# Designing a minibinder against a Marinomonas mediterranea DUF6916 protein

Target, a DUF6916 domain-containing protein or one domain of it: MQGLPTHEQFKSQINQTFTVKLDDEKPPEEMTLSEVTELKEIGGGFSAYSMVFTTPVKDYYLNQGQWTLENSELNEVSLFIVPGGPSADIFNYNVSISFKTEN

Starting minibinder, 91 residues: QSEEYSLFPLRDIPLALEFLSVLKRFFRENPEKLTEEDLNFAFNVINQFEYFYGNNPEIDEELKELEDVLEYIVEKNPEFRSIFLFYLRRR

Here is the predicted structure of the unmutated complex.
Amino acid sequence: MQGLPTHEQFKSQINQTFTVKLDDEKPPEEMTLSEVTELKEIGGGFSAYSMVFTTPVKDYYLNQGQWTLENSELNEVSLFIVPGGPSADIFNYNVSISFKTEN
Amino acid sequence: QSEEYSLFPLRDIPLALEFLSVLKRFFRENPEKLTEEDLNFAFNVINQFEYFYGNNPEIDEELKELEDVLEYIVEKNPEFRSIFLFYLRRR
Repeated sequence: MQGLPTHEQFKSQINQTFTVKLDDEKPPEEMTLSEVTELKEIGGGFSAYSMVFTTPVKDYYLNQGQWTLENSELNEVSLFIVPGGPSADIFNYNVSISFKTEN
Repeated sequence: QSEEYSLFPLRDIPLALEFLSVLKRFFRENPEKLTEEDLNFAFNVINQFEYFYGNNPEIDEELKELEDVLEYIVEKNPEFRSIFLFYLRRR
């Protein structure tokens, strides 16, 4: 992949599965892209948005860091993921995206 | 074409500094419009920039200044306290 998918491309995959590849000896972790916020212009030509990936609550979670995810439509995506914690039976992972538009 | 130019993983220090300055100003100038999502975004940016640009003195200074801005906002808006505490636990 040449860079991150666009905001519109991520929005097209809301409620779809993304798979995080772990070590060879571990099964892949499946996440649902549950939310993509609207673009917010913050000044200086910069825009920002957030995404929430969710899993069922488990006895472990992915540590904060850069992870590679796969999605059937977007293919391979590398994202910095921050565990947000559980809410009921769902565990949240947050991704913050910032970019500058160039023409 | 017009493309979304991601800050990461480019490791462009001048661009990162520009972004942090703009983000800091955004929070300072729009306190009445801020949401929990805005605060969470900013805290995640701090974590992400520390991950990618850690030990860079100029980045560290801007991140500290951003953190100070956010802490002040939390002081004035108790509804953001739980997000701030969660951020502190992850540090």

The site is mostly β-strand. Binder helix 1 covers target Ile42 and Phe46, helix 2 runs from target Lys40 past Ser96 to Phe80 and Gln66, and helix 4 reaches target Pro83 and Gly84. The binder's short N-terminal strand lies near target Ser98 to Lys100.

All structures and outcomes here are computational predictions for the interface, not measurements. Each step changes the binder and is compared with the parent sequence, the best design up to that point.

## Helices 1 and 2 and the N-terminus

Phe19Leu/Gln48Met is predicted to leave binding about the same. Leu19 keeps target Phe46 and Ser98 but loses Ile42, which binder Leu23 picks up, perhaps compensating. Met48 rests on target Phe80 as the glutamine does.

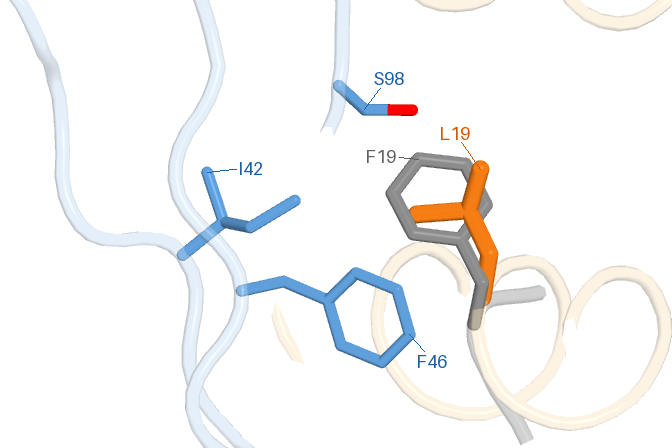
Phe19Leu beside target Ile42, Phe46 and Ser98, with the old side chain gray, the new one orange and target residues blue. In every panel, a dashed line is a polar contact in that particular model; only those that persist from model to model count as bonds in the text.

Leu15Phe/Phe26Pro/Phe41Asp is predicted to weaken binding severely, and the complex cannot be modelled reliably. In the parent sequence, Leu15 touches target Phe46, Phe26 touches Lys40 and Ile42, and Phe41 covers Ala48, Tyr49, Ser96 and Ile97. Proline may disrupt helix 1, and aspartate brings charge to a largely nonpolar patch, but the effects cannot be separated.

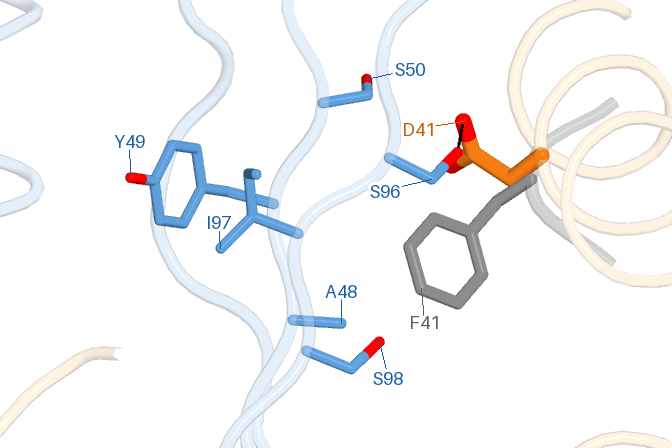
Phe41Asp with target Ala48 to Ser50 and Ser96 to Ser98.

With Glu4Asp/Tyr5Val/Phe52Arg, predicted binding holds steady. Asp4 gives up the glutamate's hold on target Thr6, His7 and Phe99, and Arg52 loses the contact with Gln66, so these interactions appear dispensable. Val5, like the tyrosine, only grazes the target.

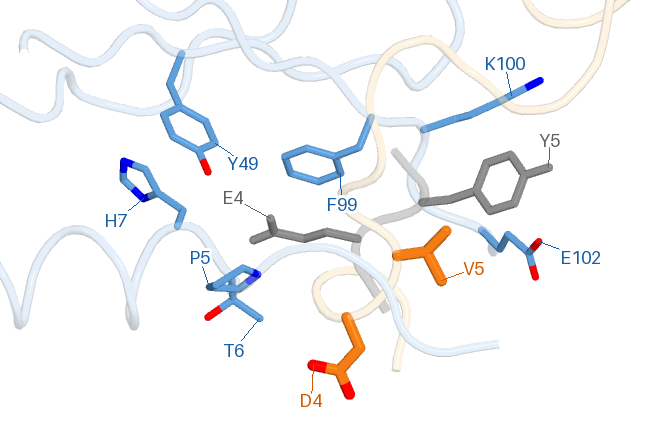
Glu4Asp and Tyr5Val near target Thr6, His7, Phe99 and Lys100.

Leu15Ser/Asn44Asp/Gln48Leu is predicted to diminish binding sharply. Ser15 no longer reaches target Phe46, and binder Glu4 and Leu7 lose contacts too. Asp44 retains target Val82 and the hydrogen bond to Ser96, while Leu48 stays on Phe80. Lost hydrophobic cover on Phe46 is a plausible cause, as is a partly buried charge at 44.

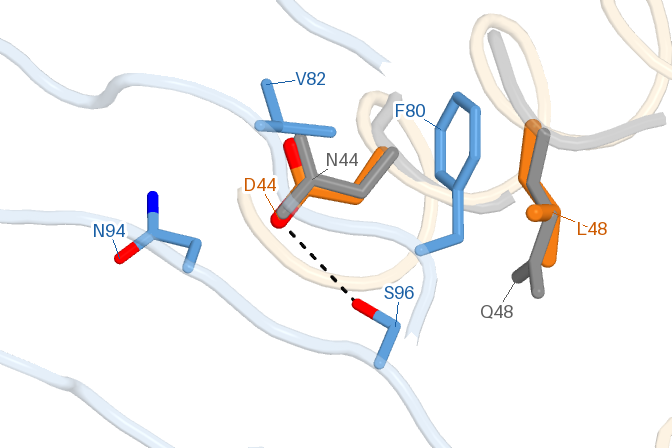
Asn44Asp and Gln48Leu with target Phe80, Val82, Asn94 and Ser96.

## Around target Lys40 and Ser50

Phe26Leu/Asp38Gln/Phe52Ser is predicted to weaken binding. Leu26 only brushes target Ile42, which binder Val22 also loses. Gln38 cannot keep the salt bridge to target Lys40, and Ser52 leaves Gln66. Since an earlier step tolerates losing that last contact, the damage more likely lies around Lys40 and Ile42.

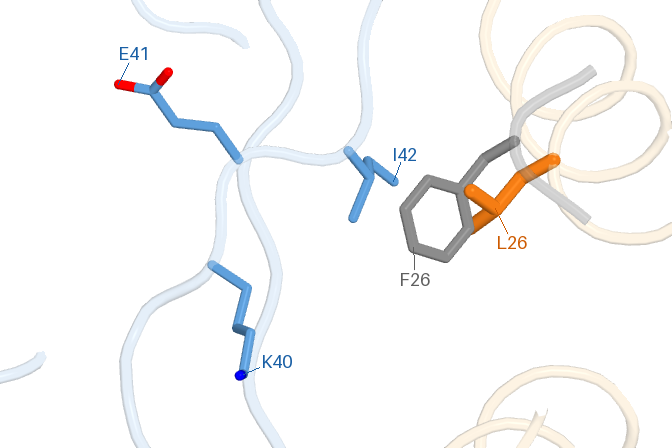
Phe26Leu next to target Lys40, Glu41 and Ile42.

Phe41Ala/Phe52Gln makes little difference to predicted binding. Ala41 gives up the ring's broad contact and just skims target Ser50 and Ser96, while Gln52 has no stable partner. Binder Asn47 gains target Phe80, but the contacts do not explain why losing both rings costs so little.

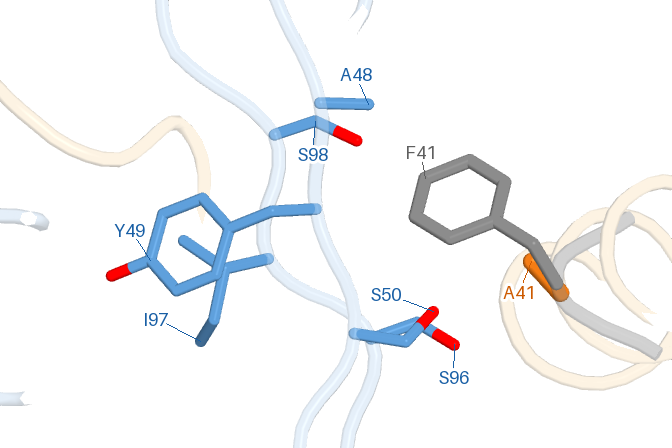
Phe41Ala with target Ala48, Tyr49, Ser50, Ser96 and Ile97.

A steep fall in binding is predicted for Glu4Asp/Glu18Gly/Phe41Glu. Asp4 is out of contact. Gly18 loses the salt bridge to target Lys100 and most of the contact with Phe46, and may loosen helix 1. Glu41 trades the ring's contacts for a hydrogen bond to target Ser50, while binder Asn44 loses its bond to Ser96. Given that alanine is tolerated, any harm at 41 probably comes from the acidic group more than the missing ring.

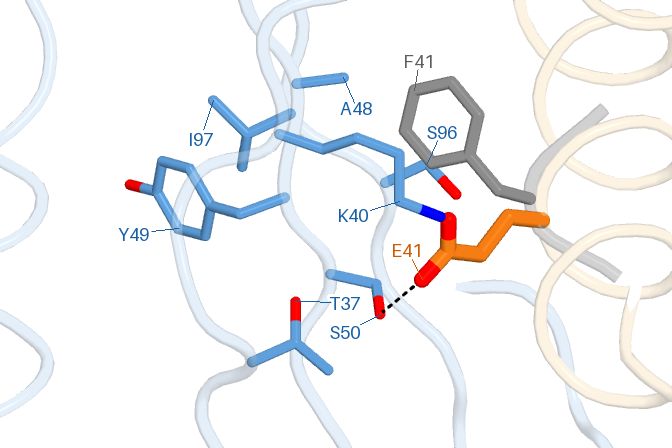
Phe41Glu among target Ala48, Tyr49, Ser50 and Ser96.

## The N-terminal strand and helix contacts

Glu4Gly/Asn47Ser/Gln48Leu leaves predicted binding essentially unchanged. Gly4 sheds the glutamate's contacts and only skirts target Lys100. Ser47 exchanges a hydrogen bond to target Gln64 for contact with Phe80, which Leu48 also touches. This suggests that Gln48Leu is not the main cause of the earlier sharp loss.

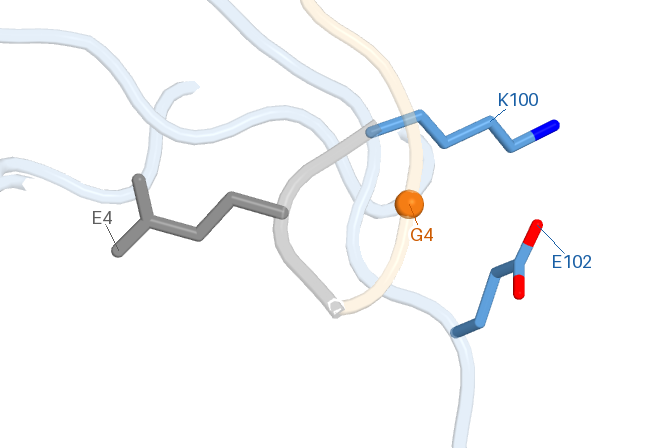
Glu4Gly near target Lys100 and Glu102, with the old binder overlaid on the new pose.

Tyr5Val/Asn47Ser is predicted to strengthen binding, and becomes the parent sequence. Where tyrosine only grazes the target, Val5 forms a backbone hydrogen bond with target Lys100, consistent with valine's preference for β-strands. Ser47 again moves from target Gln64 to Phe80. Both changes have appeared in neutral combinations, so neither can take sole credit.

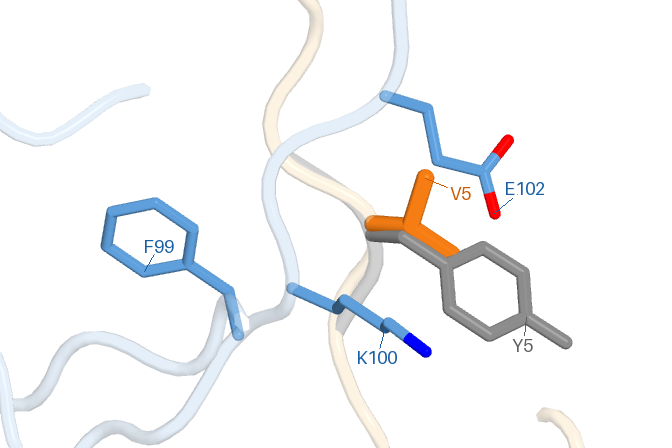
Tyr5Val alongside target Phe99, Lys100 and Glu102.

Predicted binding hardly moves with Glu37Thr/Phe86Glu. Thr37 has less contact with target Thr37 than the glutamate does, and Glu86 retains only a faint touch on Gly84 in place of the ring's contact with Pro83 and Gly84. Neither original side chain seems essential.

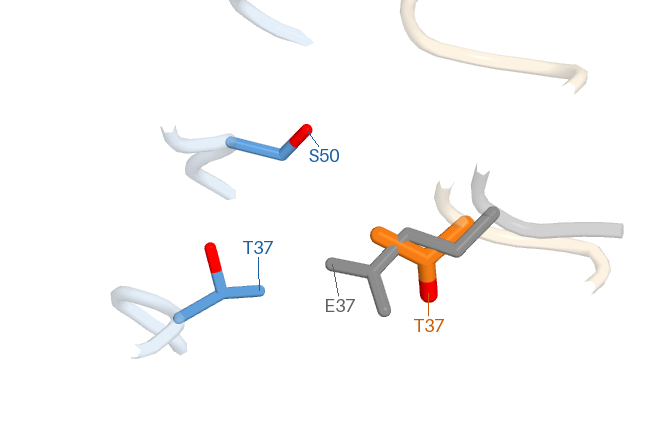
Glu37Thr near target Thr37 and Ser50.

Leu7Ala/Phe8Ser is predicted to boost binding and is carried forward. The pose shifts, and the backbone at binder position 7 now bonds to target Lys100 instead of Ser98. Binder Val5 pairs with target Glu102, Ser6 meets Phe99 and Glu4 meets Thr101. Ser8 lightly touches target Ser98, where the phenylalanine has no lasting contact. Smaller side chains may let the strand settle into this new register.

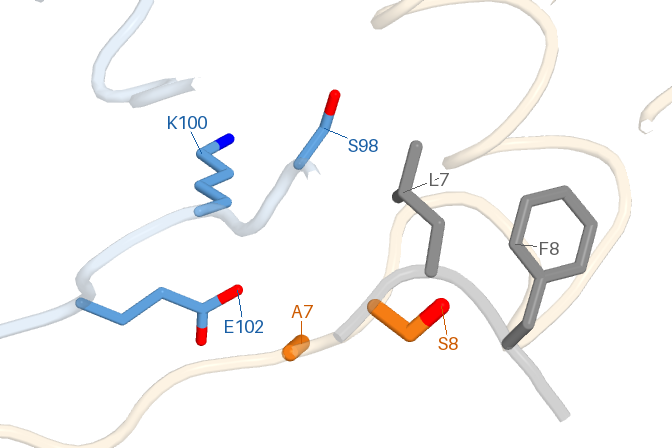
Leu7Ala and Phe8Ser with target Ser98, Lys100 and Glu102, the old binder overlaid on the new pose.

Ala7Leu/Gln48Asn is predicted to diminish binding. Restoring leucine removes the backbone bonds to target Lys100 and Glu102, along with binder Glu4's contact with Thr101. Asn48 still touches target Phe80, so disrupted strand pairing is the likelier explanation.

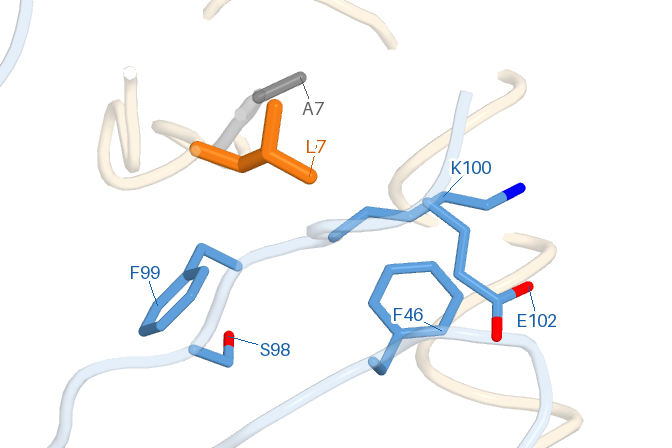
Ala7Leu beside target Ser98, Phe99, Lys100 and Glu102.

For Phe19Tyr/Phe41Glu, the prediction is much weaker binding. Tyr19 keeps the phenylalanine's contacts and adds a hydrogen bond to target Ser98. Glu41 bonds to target Ser50 and forms a salt bridge with Lys40, but abandons Ala48, Tyr49, Ser96 and Ile97. Binder residues 4 to 6 also lose contacts. The new polar bonds may not repay the cost of drawing these groups out of water.

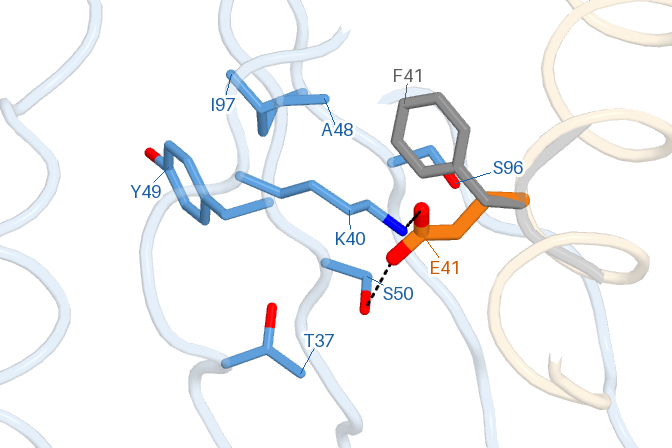
Phe41Glu with target Lys40, Ala48, Tyr49, Ser50 and Ser96.

Ala7Lys/Gln48Glu is predicted to bind much as the parent sequence does. Lys7 preserves the backbone bond to target Lys100 and adds a salt bridge to Glu102, although binder Glu4 loses Thr101. Glu48 remains on target Phe80. Position 7 thus accepts a long, flexible side chain, suggesting that leucine's difficulty is its branched or nonpolar character more than size.

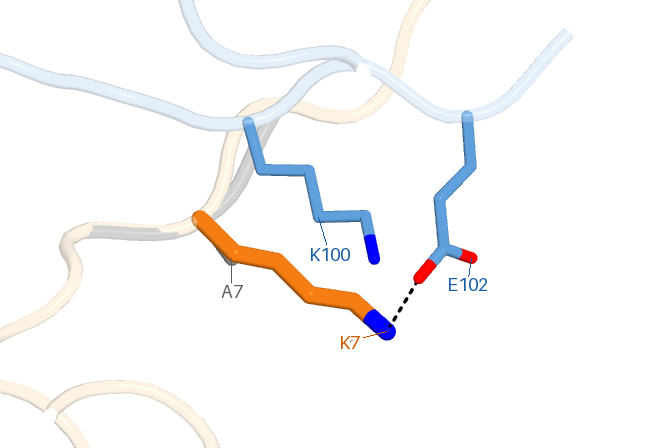
Ala7Lys with target Lys100 and Glu102.

## Helix 4 and the Phe46 patch

Ser6Lys/Gln48His/Phe86Trp is predicted to strengthen binding, giving a new parent sequence. Lys6 and His48 keep their predecessors' partners, target Phe99 and Phe80. Trp86 extends beyond target Pro83 and Gly84 to Tyr61, Gly85, Pro86 and Phe91, and binder Arg90 gains Gln64. The broad indole ring suits this exposed backbone and its aromatic neighbours and is the likeliest contributor, though it is not tested alone.

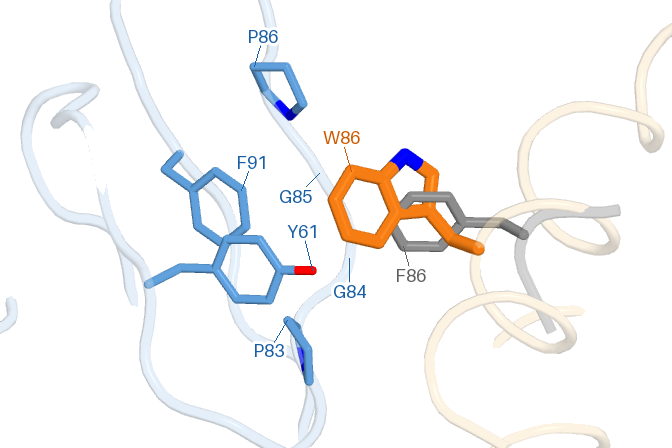
Phe86Trp against target Tyr61, Pro83 to Pro86 and Phe91.

Glu3Gly/Leu15Glu is predicted to weaken binding. Gly3 loses only a marginal contact with target Glu102 and Asn103. Glu15 touches target Phe46 and Lys100, but without a salt bridge. The pose shifts, and although binder Leu10 gains target Phe46 and Phe99, residues 4 to 6 lose their contacts. A charge against Phe46 or a floppier N-terminus could be responsible.

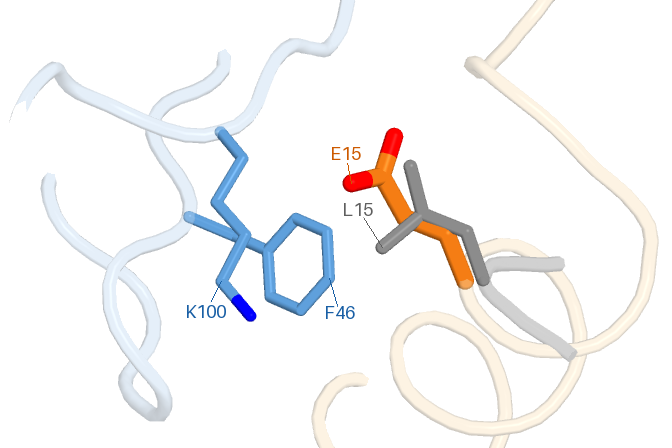
Leu15Glu next to target Phe46 and Lys100.

## The resulting design

The best design carries Tyr5Val/Ser6Lys/Leu7Ala/Phe8Ser/Asn47Ser/Gln48His/Phe86Trp. It is predicted to bind far more strongly than the start, with a confidently modelled interface.

Final sequence: QSEEVKASPLRDIPLALEFLSVLKRFFRENPEKLTEEDLNFAFNVISHFEYFYGNNPEIDEELKELEDVLEYIVEKNPEFRSIFLWYLRRR

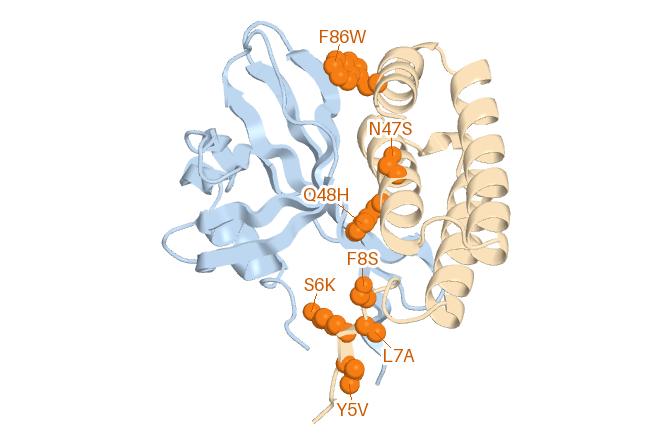
The final complex, with the target pale blue, the binder pale orange and side chains that differ from the start as orange spheres.

## What this target wants

The predictions favor a binder strand whose backbone pairs with target Lys100 and Glu102, with valine at 5 and alanine or lysine at 7, ahead of Ser8. They also favor tryptophan at 86, spread over target Pro83 to Pro86, Tyr61 and Phe91.

On helix 1, they favor hydrophobic Leu15, Phe19, Val22 and Phe26 over target Ile42 and Phe46. Binder Glu18 and Asp38 supply salt bridges to target Lys100 and Lys40, and Asn44 bonds to Ser96. Around target Phe80, serine suits binder position 47 and position 48 accepts varied side chains, while 52 needs no ring. Position 41 does best uncharged, as phenylalanine or alanine.

The changes to avoid, all seen only in combinations, are an acid at 41, leucine at 7 in the shifted register, replacement of Leu15 or Phe26, proline or glycine within helix 1, and loss of the salt bridges at 18 and 38.